The target is a MORN repeat variant from Streptomycetaceae.

Target sequence: MTRVNVDDPELDAELDQSVTYQGRLFTGETYEENPRTRVVVAETTYRDGLEDGPTRGWYPDGEIEFEGTVERGLPKGVWRSWHRNGRLAEEKEFGGRQGGVVALRRWSEDGELVEERTFGD

Starting nanobody, numbered sequentially along the chain: QVQLQESGGGLVQAGGSLRLSCAASGTIFPLNAMGWYRQAPGKEREFVATIRYSGSTDYADSVKGRFTISRDNAKNTVYLQMNSLKPEDTAVYYCAVVPWKYRRNPNKALYWGQGTQVTVSS

This is the structural model for those sequences.
């Protein structure tokens, strides 16, 4: 798969907000590095110029910060984030017609459930 | 879809400081930056500052050295520390999510907050 640094001058956004690479709708992955450490801290998947597939973020030390999946520009399924210590911090479930949040759980750094909500009917 | 909630605005004397916060609900894709724009009465909305997921920042010349943007990725929250405030900084300050290539252009913003009033008296 084509993997492109977000600062590549050939990567661009059109007026309709689709992403292009070398003038064509982009299919592949973008990545962003911390400018000082050069560690990859963000990664996004595109198909035909729109977010579609895995997206991930990392802390500067390389530990996973969040991950989830996108379908045609809308978040899909359960998105997870973690505290710096590696413990689960948040689960956010996406659903409904417009990809809205339908459920949310949050945990403290000690692993205690501190918030749990459901949205809409 | 993303909802943005600003806080921290208010009335302050010239030379004073304020700290704005913007909490995002929903998903902000890492390719998109978060930032602040402002609109004074009778003027167009103008760029103030942005920050990317990586921590890379950009500032309007009029605020460089006085304002500092920072981001807590885990909380999906961006902050604007405003020091040495001047009456010309008086405006409604808006939080926004913008594409990485067009960070200075409010017409390219994907999502806007409701705005928070900052008033700097002489």
């Amino acid at each position: 798969m084509t993997r492109v640094n977000v600062d590549d001058p050939e990567l661009d956004a059109e007026l309709d907000q689709s992403v292009t690479y070398q003038g064509r709708l982009f299919t592949g992955e973008t990545y962003e590095e911390n400018p000082r450490t050069r560690v990859v801290v963000a990664e996004t998947t595109y198909r035909d110029g729109l977010e579609d597939g895995p997206t991930r973020g990392w802390y500067p030390d390389g530990e996973i910060e969040f991950e989830g999946t996108v379908e045609r520009g809308l978040p899909k399924g359960v998105w997870r984030s973690w505290h710096r210590n590696g413990r689960l911090a948040e689960e956010k479930e996406f659903g409904g017609r417009q990809g809205g949040v339908v459920a949310l759980r949050r945990w403290s750094e000690d692993g205690e459930l501190v918030e749990e909500r459901t949205f809409g009917d | 879809q993303v909802q943005l909630q600003e806080s921290g605005g208010g009335l302050v004397q010239a030379g004073g400081s304020l700290r704005l916060s913007c909490a995002a609900s929903g998903t902000i894709f890492p390719l998109n930056a978060m930032g602040w724009y402002r609109q004074a009465p009778g003027k167009e909305r103008e760029f103030v500052a942005t920050i990317r997921y990586s921590g890379s920042t950009d500032y309007a010349d009029s605020v460089k050295g006085r304002f500092t943007i920072s981001r807590d990725n885990a909380k999906n929250t961006v902050y604007l520390q405003m020091n040495s405030l001047k009456p010309e900084d008086t405006a409604v300050y808006y939080c926004a999510v913008v594409p990485w290539k067009y960070r200075r252009n409010p017409n390219k913003a994907l999502y806007w907050g409701q705005g928070t009033q900052v008033t700097v008296s002489s």

All structures and binding effects described here are predicted by computation, and none was measured in a laboratory.

What happens when the nanobody takes S54T in CDR2 and Y102R in CDR3?

The pair is expected to hurt badly compared with the start, our first parent sequence, and the candidate has no reliable pose. In the parent, S54 hydrogen-bonds to the target's E32, and Y102 to its D12 and the backbone of A13. Threonine's extra methyl could crowd the first site, or arginine could fit the second poorly despite its suitable charge.

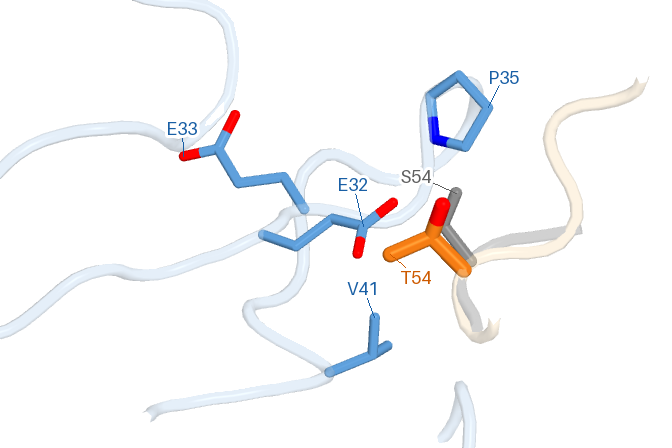
S54T laid onto the parent's pose near target E32, P35 and V41, with the old side chain gray, the new one orange and target residues blue. Throughout, dashed lines are the polar contacts of just the one model drawn; the discussion ignores those that don't recur across predictions.

How does L31K in CDR1 fare together with R52G in CDR2?

A large loss of binding is expected, with no dependable pose. L31 rests against the target's V6 and Y46, where a charged lysine may be unwelcome. R52 forms salt bridges with the target's D7 and E32, which glycine cannot do. Either mutation could be responsible.

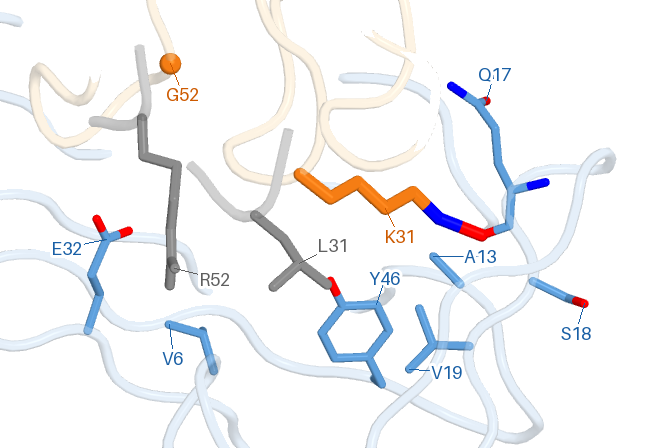
L31K and R52G, with target V6, E32 and Y46.

What about L31I with R103Y in CDR3?

This candidate is expected to help, and it becomes the parent sequence. I31 keeps the contact with the target's V6 but leaves Y46, while position 103 has no lasting contact before or after. Elsewhere, the binder's F29 gains the target's G73, and Y102 loses its bond to the A13 backbone. The contacts do not clearly explain the gain, and neither mutation can take the credit alone.

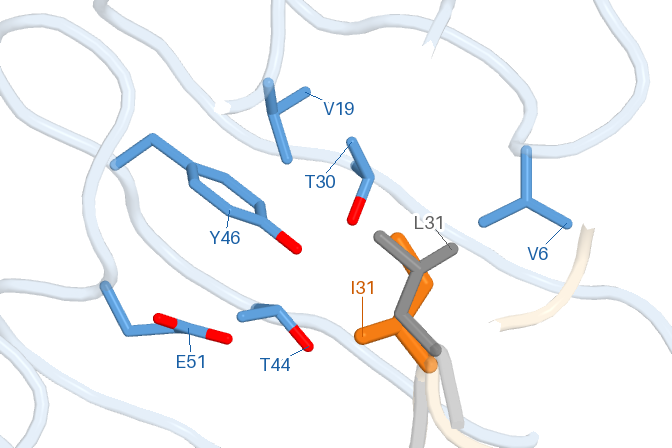
L31I, with target V6, V19 and Y46.

With those mutations in place, what do Y53R in CDR2 and K108A in CDR3 do?

Together they are expected to hurt greatly. Y53 lies against the target's V41, A42, G57 and F66 and hydrogen-bonds to E65. Arginine makes a salt bridge with E65 but keeps only F66 from that patch, probably a poor trade. Position 108 just grazes the target's L15 as either lysine or alanine.

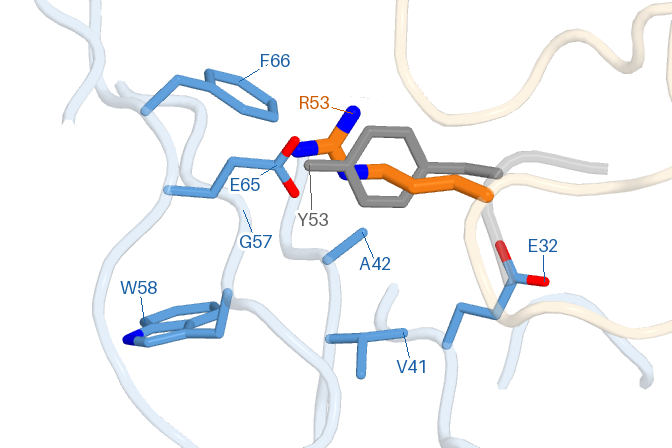
Y53R, with target V41, A42, G57, E65 and F66.

And if Y53R is paired with R52S?

Predicted binding falls steeply, and no trustworthy pose emerges. Serine lacks the charge and length with which R52 engages the target's D7 and E32, and the neighboring tyrosine ring goes too. The arginine introduced at 53 appears to be no substitute.

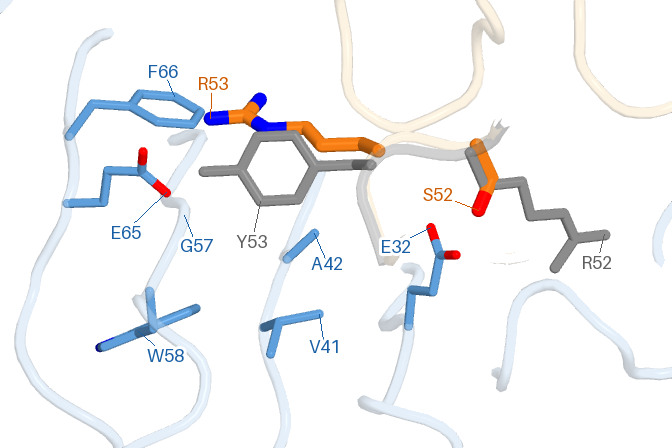
R52S and Y53R laid onto the parent's pose, with target E32, E65 and F66.

What does R52S do alone?

It too is expected to hurt severely. The salt bridges disappear, and serine only brushes the target's E32. CDR1 also rearranges, gaining the target's T44, L11 and V19 while F29 loses G73 and W79 and P30 loses F66. This suggests that R52 helps position the binder as well as supplying charge.

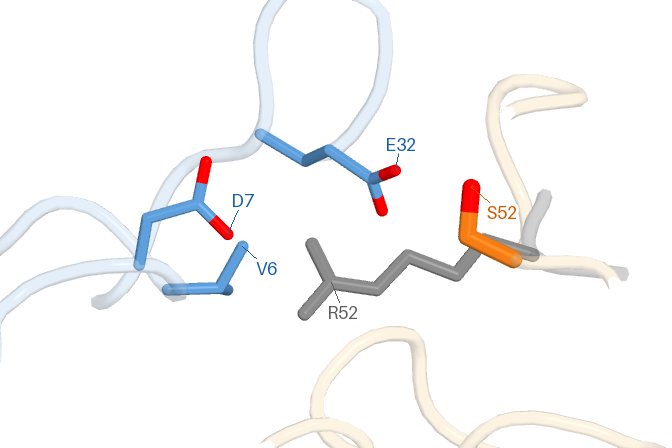
R52S, with target V6, D7 and E32.

How does the binder respond to F29L in CDR1 plus S54A?

The expected harm is large, and the candidate cannot be placed with confidence. F29 spreads across the target's E51, V70, G73 and W79, a surface that the smaller leucine may cover less well. Alanine removes the hydroxyl that S54 offers the target's E32. Their separate costs are unknown.

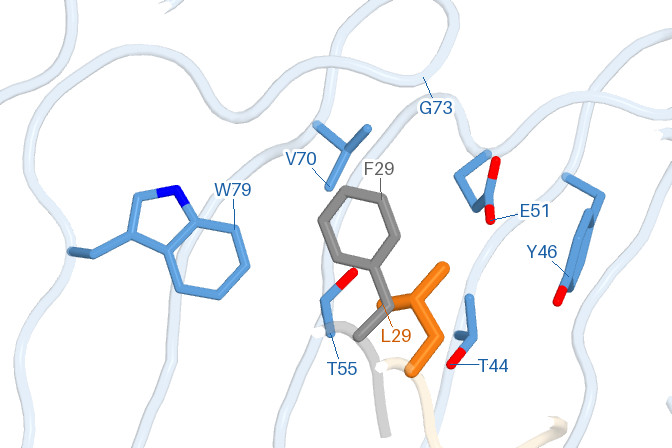
F29L, with target E51, V70, G73 and W79.

What comes of I31P?

Proline is expected to hurt, although it still touches the target's V6. The binder's F29 trades the target's E51 and G73 for P75, and T27 loses W79. New backbone hydrogen bonds, from P30 to the target's T44 and from S54 to its E32, seem not to compensate. A second proline right after P30 may force CDR1 into a less suitable shape.

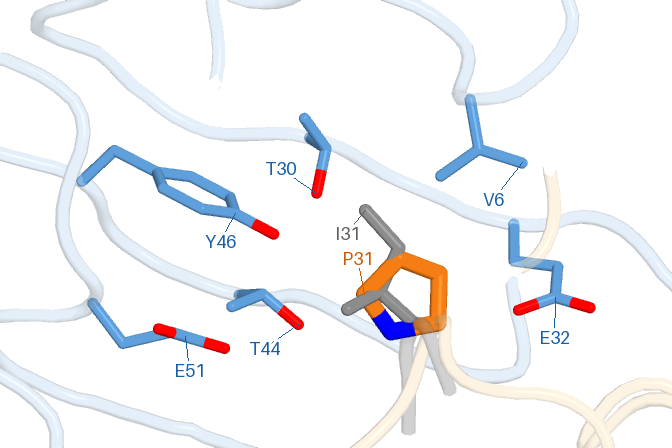
I31P, with target V6, T44 and Y46.

What is the effect of Y53T with Y102I?

The combination is expected to hurt heavily and yields no credible pose. Threonine is probably too short to cover the target's V41 and F66 while reaching E65, and isoleucine cannot make Y102's hydrogen bond to the target's D12. Either loss may matter.

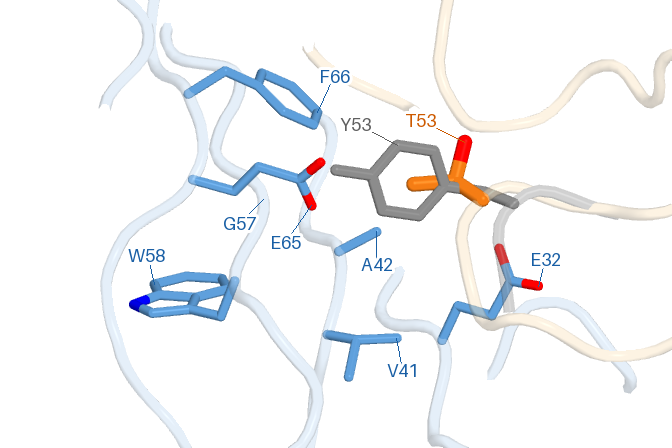
Y53T, with target V41, A42, E65 and F66.

How about Y53M with S54R?

Binding is predicted to be far weaker, and the pose is unresolved. Methionine is hydrophobic but has neither Y53's flat ring nor its hydroxyl for the target's E65. Arginine complements the charge of the target's E32, yet may be too bulky for the place serine occupies.

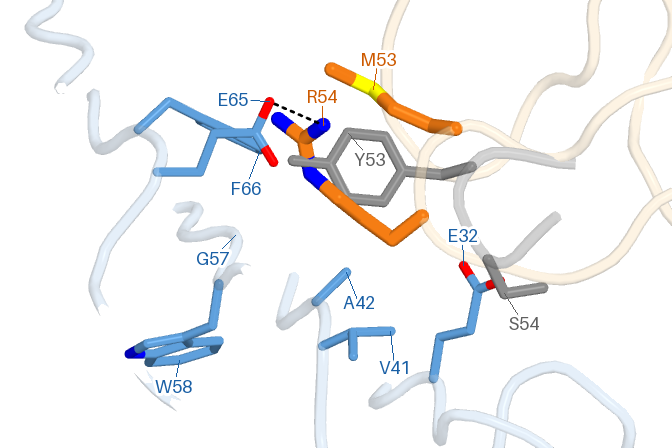
Y53M and S54R, with target E32, V41, E65 and F66.

What does Y53R do by itself?

It is expected to hurt, though less than it did with K108A. Arginine again forms a salt bridge with the target's E65 and touches F66, while giving up V41, A42 and G57. Covering this patch appears to be worth more than matching a charge. The comparison also suggests that K108A had a cost of its own, which its faint contact does not explain.

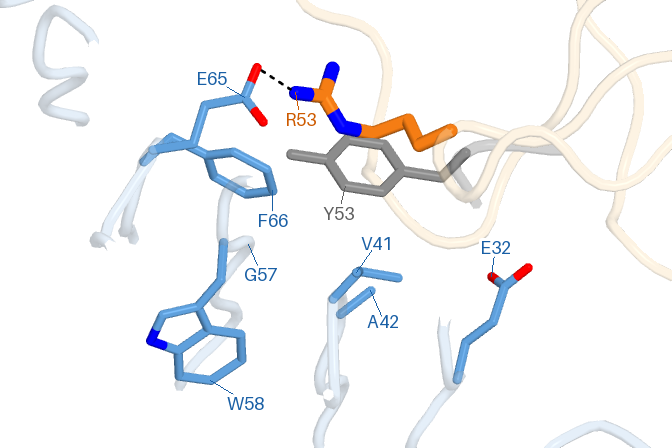
Y53R, with target V41, A42, G57, E65 and F66.

Where does R52K leave the design?

Lysine is expected to hurt, but less than serine did. It keeps the salt bridge to the target's D7 and loses E32, probably because its single amino group cannot span the acids as arginine's broad, forked tip does. The binder's S54, S56 and K101 pick up contacts, while F29 loses the target's W79 and W100 loses V19.

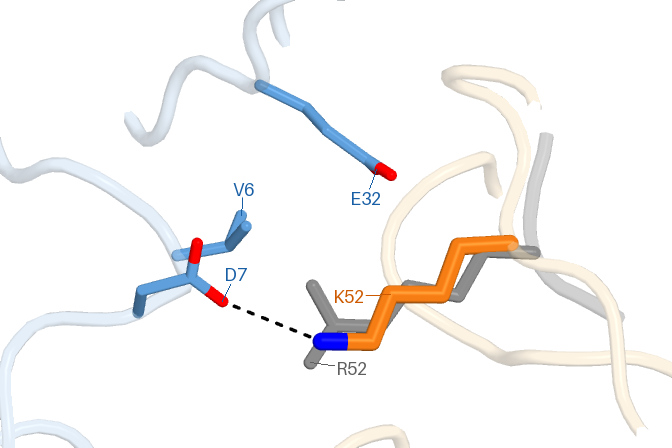
R52K, with target V6, D7 and E32.

What follows from S54T combined with K101L in CDR3?

A severe loss is expected, with no convincing pose. In the parent, K101 hydrogen-bonds to the backbone of the target's L11 and forms a salt bridge with D12, and leucine has no charge to offer there. S54T alters the contact with the target's E32 at the same time, so the damage cannot be assigned to one mutation.

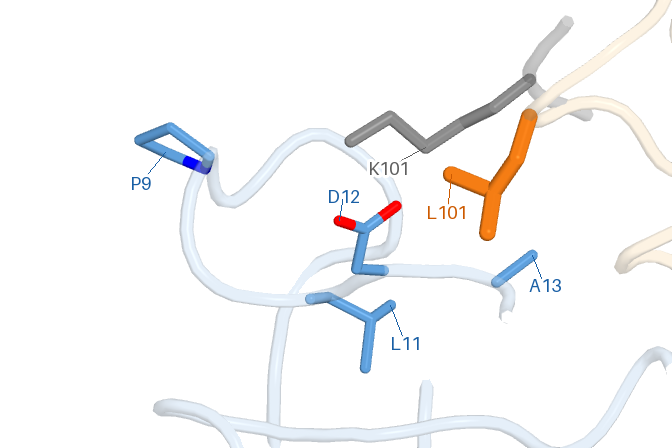
K101L laid onto the parent's pose, with target P9, L11, D12 and A13.

How does R52L compare with the parent?

This mutation is expected to hurt a great deal. Leucine makes only glancing contact with the target's E32 and cannot form salt bridges with it or D7. The binder's S54 adds a backbone hydrogen bond to E32, but hydrophobic bulk seems a poor replacement for charge beside these acids.

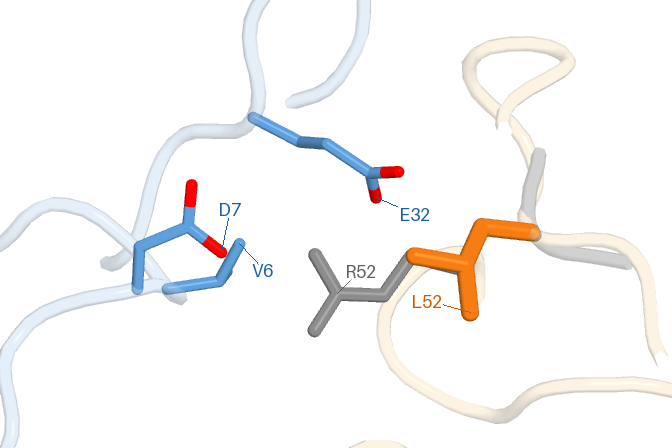
R52L, with target V6, D7 and E32.

What happens with S54Q?

Glutamine is expected to do major harm. It presses against the target's E32, P35 and V41 but loses serine's hydrogen bond to E32. The whole pose shifts: the binder's F29 leaves the target's G73 and W79 for T44, and P30 leaves A42 for E32. The site probably has room only for a small side chain.

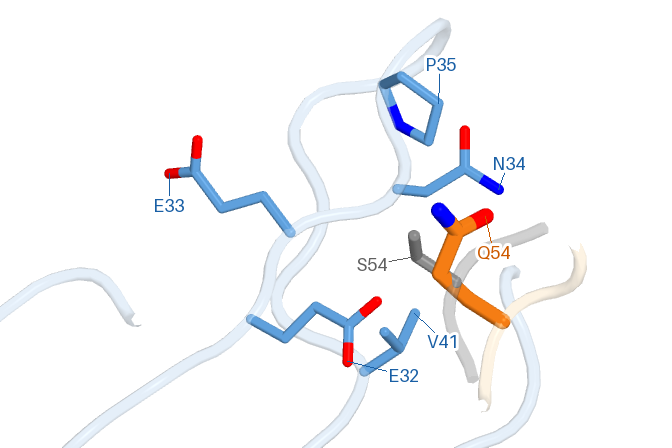
S54Q, with target E32, P35 and V41.

What does K108R bring?

It is expected to help, and this candidate becomes the new parent sequence. Where lysine scarcely reached the target's L15, arginine settles against it and hydrogen-bonds to the backbone of A13. The charge is unchanged, so the gain probably comes from arginine's longer reach and extra hydrogen-bond donors.

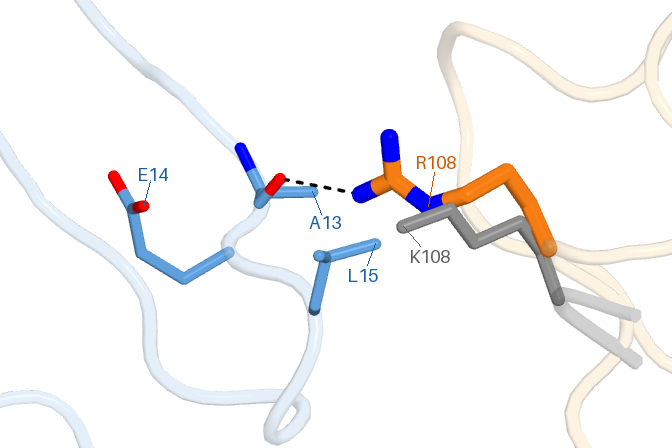
K108R, with target A13, E14 and L15.

On that background, how do I31L and Y53H fare?

The two are expected to hurt. Histidine keeps the hydrogen bond to the target's E65 and the contact with F66, but its smaller ring misses V41, A42 and G57. L31 touches the target's L11 and V19 instead of V6. CDR3 gains contacts with the target's A13 and P9, while CDR1 loses G73 and W79. Either mutation could contribute, though the loss at 53 resembles that seen with arginine.

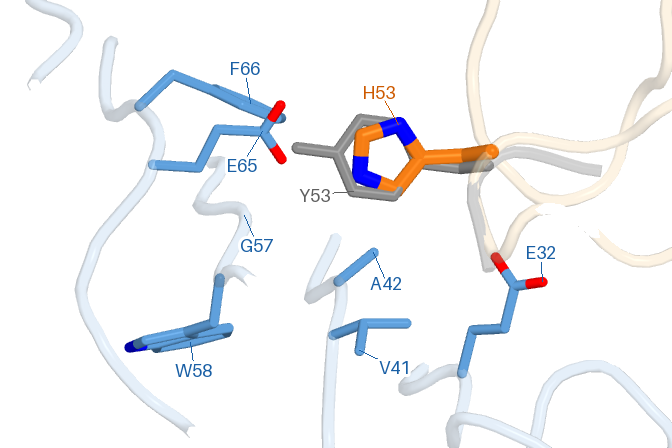
Y53H, with target V41, A42, G57, E65 and F66.

What is the outcome of R52P?

Proline is expected to hurt sharply, leaving no reliable pose. It cannot form R52's salt bridges with the target's D7 and E32, and its rigid backbone may also distort CDR2.

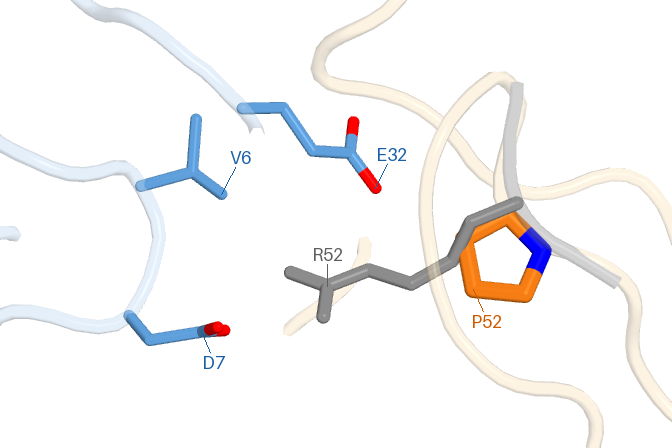
R52P laid onto the parent's pose, with target V6, D7 and E32.

Which design comes out best overall?

The candidate carrying L31I, R103Y and K108R does. It is predicted to bind far better than the start, with a confidently modelled interface.

Final sequence: QVQLQESGGGLVQAGGSLRLSCAASGTIFPINAMGWYRQAPGKEREFVATIRYSGSTDYADSVKGRFTISRDNAKNTVYLQMNSLKPEDTAVYYCAVVPWKYYRNPNRALYWGQGTQVTVSS

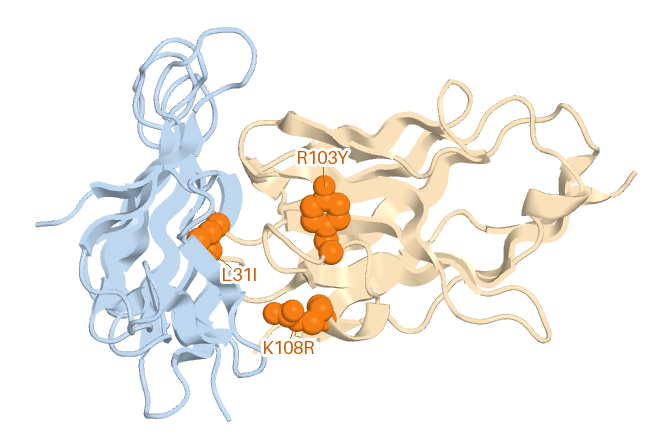
The whole final complex, with the target pale blue, the binder pale orange and the side chains that differ from the start as orange spheres.

So what does this target want from a binder?

The predictions favor keeping CDR2's R52, Y53 and S54. Arginine at 52 bridges the target's D7 and E32, tyrosine at 53 covers V41, A42, G57 and F66 while bonding to E65, and a small serine at 54 bonds to E32. Avoid removing the charge at 52, giving up the tyrosine ring at 53 or adding bulk at 54. Even lysine at 52 falls short.

In CDR1, the favored model places F29 against the target's V70, G73 and W79, P30 against A42 and F66, and the hydrophobic I31 against V6. Proline at 31 is disfavored, and isoleucine's benefit is seen only together with R103Y.

In CDR3, the predictions favor arginine at 108 to reach the target's A13 backbone and L15. W100 lies across the target's V6, L11, A13 and V19, while K101 and Y102 offer a charge and a hydrogen bond to D12, though these positions were never changed alone. Positive charge appears to suit this acidic target where the side chain also fits, but not at the price of aromatic packing.